# Mutating an antibody Fv against EsaB

The target was the type VII secretion protein EsaB from Staphylococcus pettenkoferi: MINHKKVSIDFTNYGHDIYDLVIPLSITLKKLISLVIEDLELTIYILPNKAEILGKNILINENEYLSDTQIANGDIIKFI

The starting Fv, numbered sequentially along each chain, was: VH: EVQLVQSGPELKKPGASVKVSCKASGYTFTHNAYNWVRQAPGQGLEWMGWIGTRRDEPTYADDFKGRFVFSLDTSVSTAYLQISSLKAEDTAVYYCERQQGKDNWGQGTLVTVSS VL: DIQVTQSPSSLSASVGDRVTITCITSTDNVSGLNWYQQKPGKVPKLLISGVYNVQPGVPSRFSGSGSGTDFTLTISSLQPEDVATYYCLQIYKGIYTFGQGTKVEIK

All structures and outcomes were computed by comparing predicted interfaces, and none was measured.

## Heavy G52K + G101A and light S49D + G94F

This variant was expected to bind less tightly than the starting Fv, the first template. Light G94 had shared a backbone hydrogen bond with target N13, light S49 had rested against target Y45, and both heavy glycines had grazed the target. The variant could not be placed confidently. Giving three glycines side chains may have caused crowding, but no single mutation could be blamed.

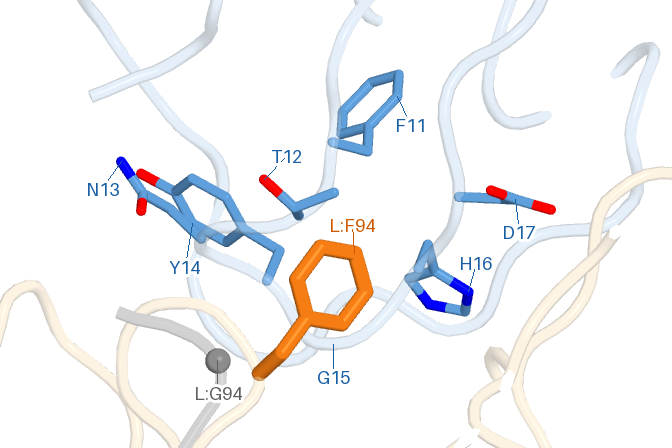
Light G94F is overlaid on the template's pose near target N13 and Y14, with the old residue gray, the new orange and the target blue. These views use one predicted model apiece and draw its polar contacts as dashes; only those that persist from model to model count as bonds in the text.

## Light L33I

In the predictions, light L33I appeared to compromise binding. The leucine had only brushed target I46, and no reliable pose emerged with isoleucine. So marginal a contact did not explain the loss, though branching nearer the backbone may have disturbed CDR-L1.

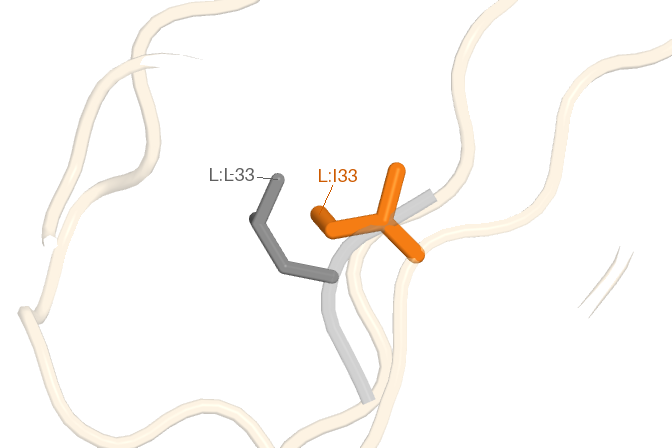
Light L33I is shown with no target residue close enough to draw.

## Heavy N32Q

Heavy N32Q, in CDR-H1, had an essentially neutral influence on predicted binding. Asparagine had skimmed target H16 and D17; the longer glutamine skimmed only D17, against which heavy W50 now also packed. Either amide seemed acceptable here, and the template was kept.

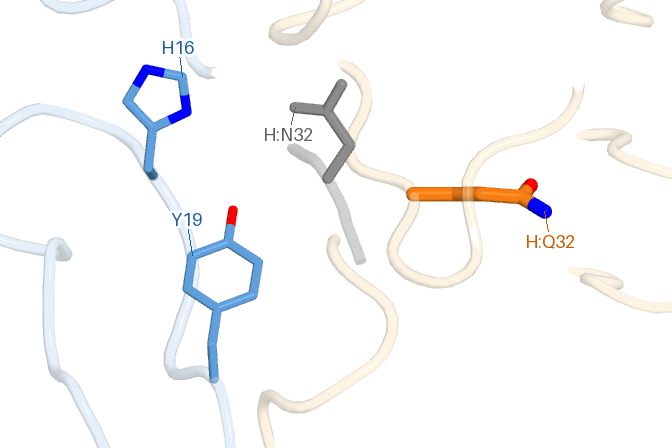
Heavy N32Q is shown beside target H16 and Y19.

## Heavy N32W + G52W and light S31Y + I91A

The modelling suggested that this variant might well bind less tightly than the template. Light S31 had hydrogen-bonded to the backbone of target N13 and I46 and lain against Y14, while light I91 had packed against target Y45. The new arrangement was uncertain. Alanine may have given up hydrophobic contact, or the three added aromatics may have lacked room.

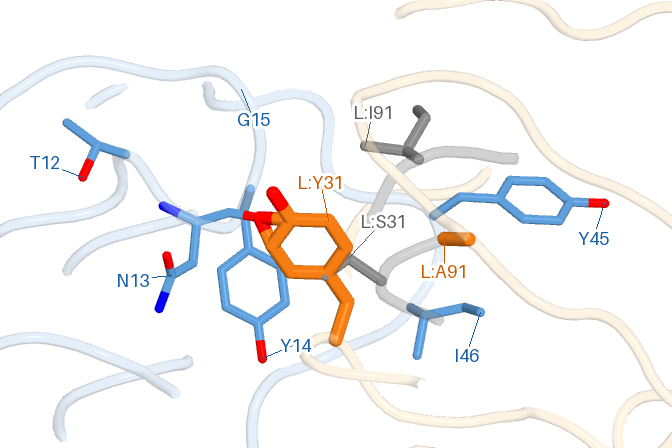
Light S31Y + I91A are shown near target N13, Y14, Y45 and I46.

## Heavy R55D

The binder with heavy R55D underperformed the template in predicted binding. This CDR-H2 arginine had lain against target I18, whereas aspartate gave no dependable pose. A short carboxylate would plausibly pack less well and could be repelled by nearby target D17.

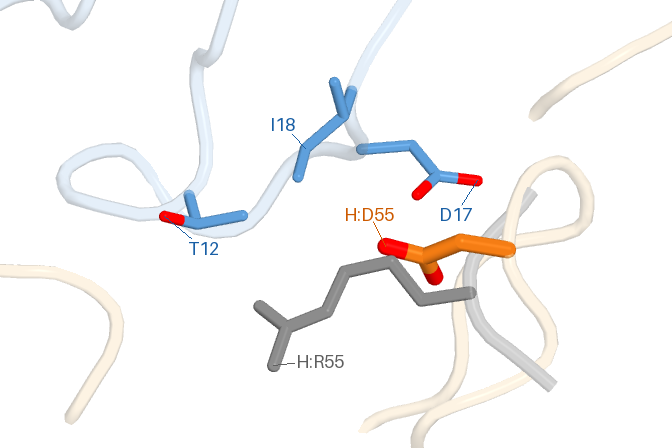
Heavy R55D is overlaid on the template's pose near target D17 and I18.

## Light G50M

The light G50M variant was expected to bind less tightly than the template. The CDR-L2 glycine had just reached target Y45 and I46, and methionine's contacts could not be established. There may have been too little space for a long side chain.

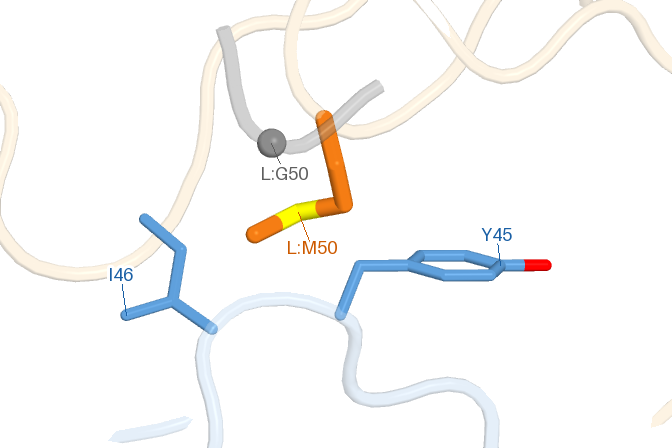
Light G50M is shown beside target Y45 and I46.

## Heavy R54D

In the predictions, heavy R54D appeared to boost binding, and this variant became the template. The CDR-H2 arginine had formed a salt bridge with target D20, packed against D17 and I18, and made a backbone hydrogen bond to D17. Aspartate instead lay against target Y19 and hydrogen-bonded to the backbone of D20.

The pose shifted. Heavy H31 gained contact with target L40, and heavy W50 met target G15 and hydrogen-bonded to D17. Backbone hydrogen bonds from heavy T53 to target D17 and from light G94 to target N13 disappeared. The new fit apparently outweighed these losses and that of the salt bridge.

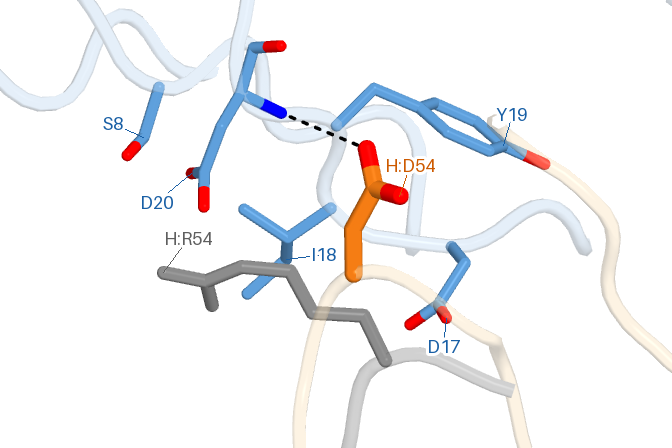
Heavy R54D is shown with target D17, I18, Y19 and D20.

## Heavy W50Y + R55Y + G101S and light S31D

Together, these mutations strongly disfavored predicted binding. In the template, heavy W50 had engaged target G15 and D17, heavy R55 had touched target I18, and heavy G101 had shared a backbone hydrogen bond with target E41. Light S31 had bonded to the backbone of target N13, a role perhaps ill suited to aspartate, which lacks serine's hydroxyl donor. Without a trustworthy pose, the cause remained open.

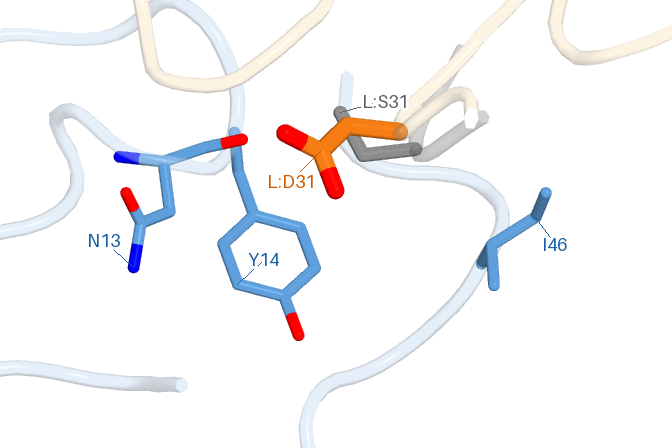
Light S31D is overlaid on the template's pose near target N13, Y14 and I46.

## Heavy A33E + R55M + Q100Y and light S31G

As modelled, this variant might well bind far less tightly than the template. Heavy Q100 had hydrogen-bonded to target Y19 and the backbone of L40, while heavy A33 had grazed target D17 and Y19. The contacts of heavy R55 and light S31 were also at stake. No clear pose emerged; tyrosine may not have fitted glutamine's place, and glutamate may have been repelled by target D17.

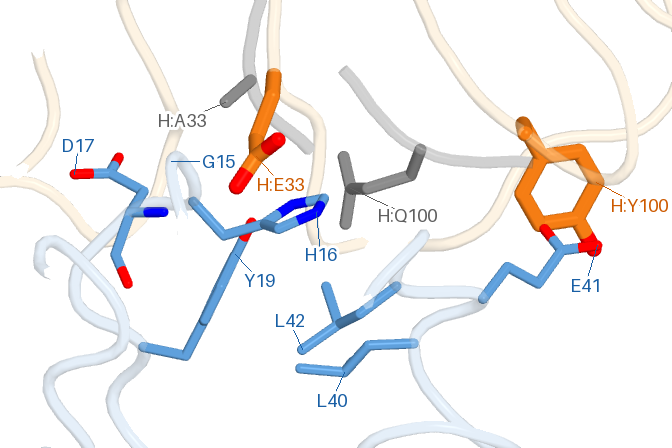
Heavy Q100Y + A33E are overlaid on the template's pose near target D17, Y19 and L40.

## Heavy R55M + G101A and light S31A + S49Y

This binder fell far short of the template in predicted binding, and its placement was uncertain. Methionine removed a charge beside target I18, while the alanines added a methyl near target E41 and removed a hydroxyl near target N13. Light S49Y put a large ring at a framework position bordering target Y45. Any of these could have contributed.

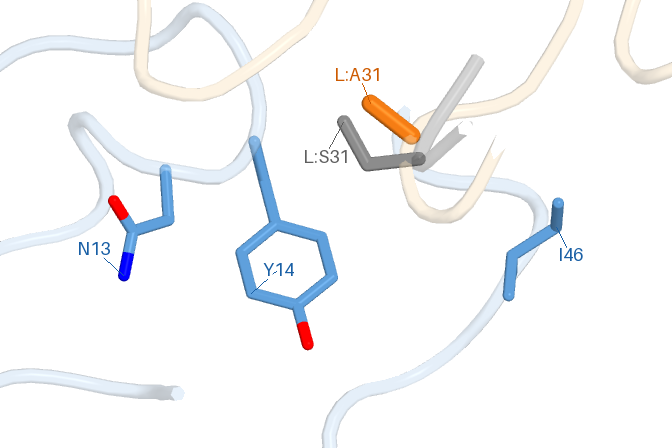
Light S31A is overlaid on the template's pose near target N13, Y14 and I46.

## Light S31F

The light S31F variant was expected to bind far less tightly than the template. Serine had hydrogen-bonded to the backbone of target N13 and rested against Y14; phenylalanine yielded no convincing pose. In this template, the ring apparently could not make up for the lost hydroxyl.

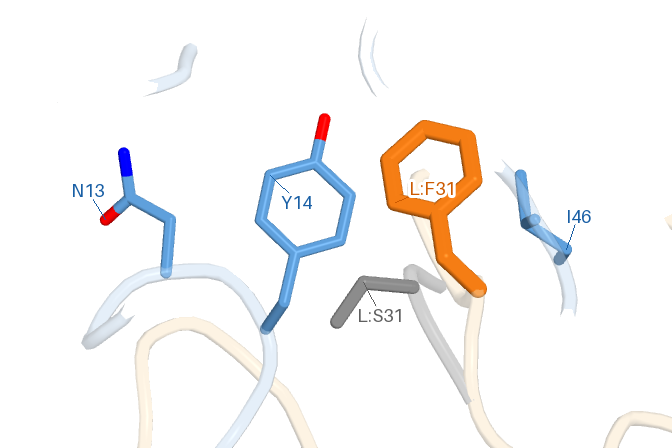
Light S31F is overlaid on the template's pose near target N13, Y14 and I46.

## Heavy T53S + D54Y + Q99K and light S31F

In the predictions, this combination appeared to boost binding greatly, and it became the template. Heavy K99, in CDR-H3, kept glutamine's hydrogen bond to the backbone of target G15, adding packing against H16 and bonds from its own backbone to T43. Heavy Y54 retained aspartate's contacts with target Y19 and D20, while heavy position 53 made no lasting contact before or after. Light F31 traded serine's hydrogen bond for packing across target N13, Y14 and I80.

The pose shifted again. Heavy F29 met target E41, heavy H31 bonded to the backbone of target L40, and heavy R55 met target D17. Heavy W50 and Q100 lost their respective hydrogen bonds to target D17 and Y19, and heavy R98 lost its salt bridge to target E41.

Because light S31F alone had been strongly unfavorable, its effect evidently depended on the heavy mutations, perhaps through a pose that accommodated the ring. Their individual contributions were not isolated.

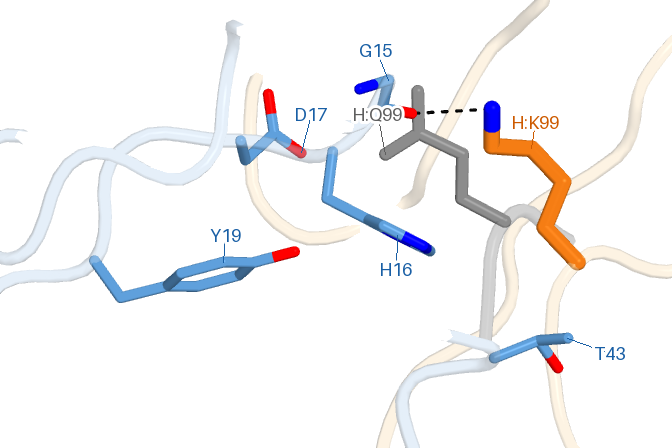
Heavy Q99K is shown with target G15, H16 and T43.

## Light Y96S

Light Y96S, in CDR-L3, strongly disfavored predicted binding. Tyrosine had only brushed target Y14 and G15, and serine made no persistent contact. Heavy F29 and H31 lost their hold on target E41 and L40, although heavy W50, S53 and Y54 gained contacts with target T12, D17 and S8, respectively. These distant changes suggested that the ring helped orient the two chains against the target.

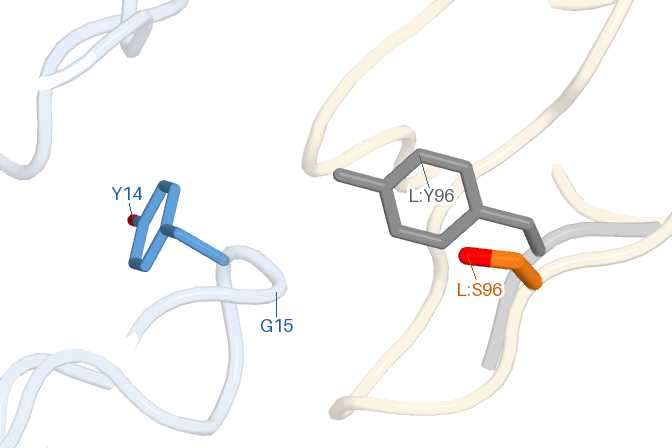
Light Y96S is shown beside target Y14 and G15.

## Light F31L + G50I + Y92D + Y96R

The modelling indicated that this variant might well bind far less tightly than the template. Light F31 had covered target N13, Y14 and I80, whereas the other three residues had made only glancing contacts. The new contacts could not be assigned. Removing three rings, introducing two charges or crowding target Y45 with isoleucine could each have mattered.

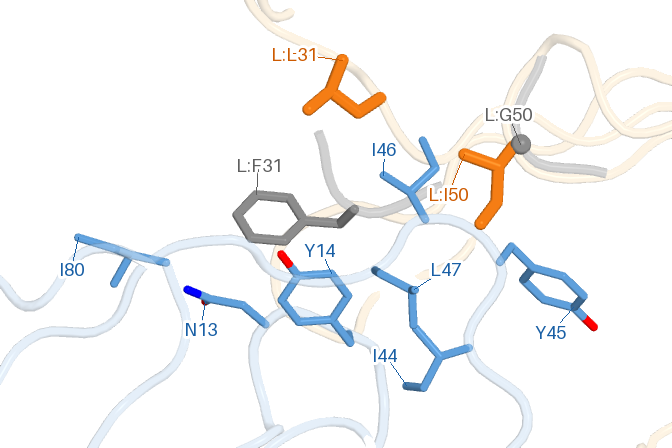
Light F31L + G50I are overlaid on the template's pose near target Y14, Y45, I46 and I80.

## Heavy W50Y + K99T and light G50F + K93L

This binder greatly underperformed the template in predicted binding. Heavy W50 had spanned target G15 to D17, heavy K99 had linked target G15 and H16 with T43, and light K93 had shared a backbone hydrogen bond with target N13. No reliable pose was found. Threonine may have lacked lysine's reach, or light F50 may have crowded target Y45 and I46.

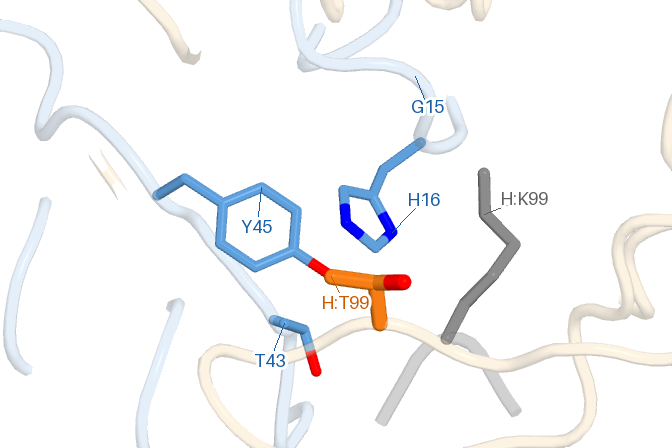
Heavy K99T is overlaid on the template's pose near target G15, H16 and T43.

## Heavy T53S + R54Y + Q99K and light S31F in the whole complex

The best design carried these four changes from the start and was predicted to bind far better, with moderate confidence in its interface.

Its sequence was: VH: EVQLVQSGPELKKPGASVKVSCKASGYTFTHNAYNWVRQAPGQGLEWMGWIGSYRDEPTYADDFKGRFVFSLDTSVSTAYLQISSLKAEDTAVYYCERKQGKDNWGQGTLVTVSS VL: DIQVTQSPSSLSASVGDRVTITCITSTDNVFGLNWYQQKPGKVPKLLISGVYNVQPGVPSRFSGSGSGTDFTLTISSLQPEDVATYYCLQIYKGIYTFGQGTKVEIK

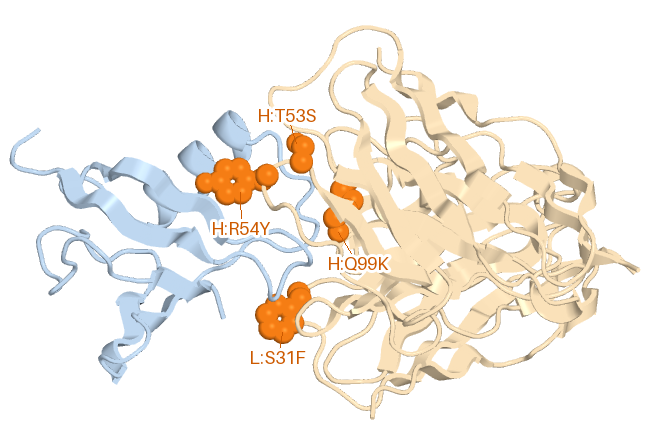
The final complex is shown with the target pale blue, the binder pale orange and the mutated side chains as orange spheres.

The predictions favored aromatic packing combined with hydrogen bonds involving the backbone. On the heavy chain, they favored tryptophan at 50 against target G15 to D17, tyrosine at 54 against target Y19, and arginine at 55 in a salt bridge with target D17. A long lysine at heavy 99 reached target G15 and H16, while the backbone of heavy 99 to 101 held target T43. The rings of heavy F29 and H31 met target E41 and L40.

On the light chain, N34, S49 and hydrophobic I91 packed around target Y45, and the backbone of light K93 and G94 engaged the target loop at T12 and N13. Phenylalanine at light 31 was favored only alongside the heavy mutations.

The predictions argued against aspartate at heavy 55, methionine in place of light G50, isoleucine at light 33 and serine in place of light Y96. The last three positions scarcely touched the target, so sparse contact did not mean that a residue was free to change.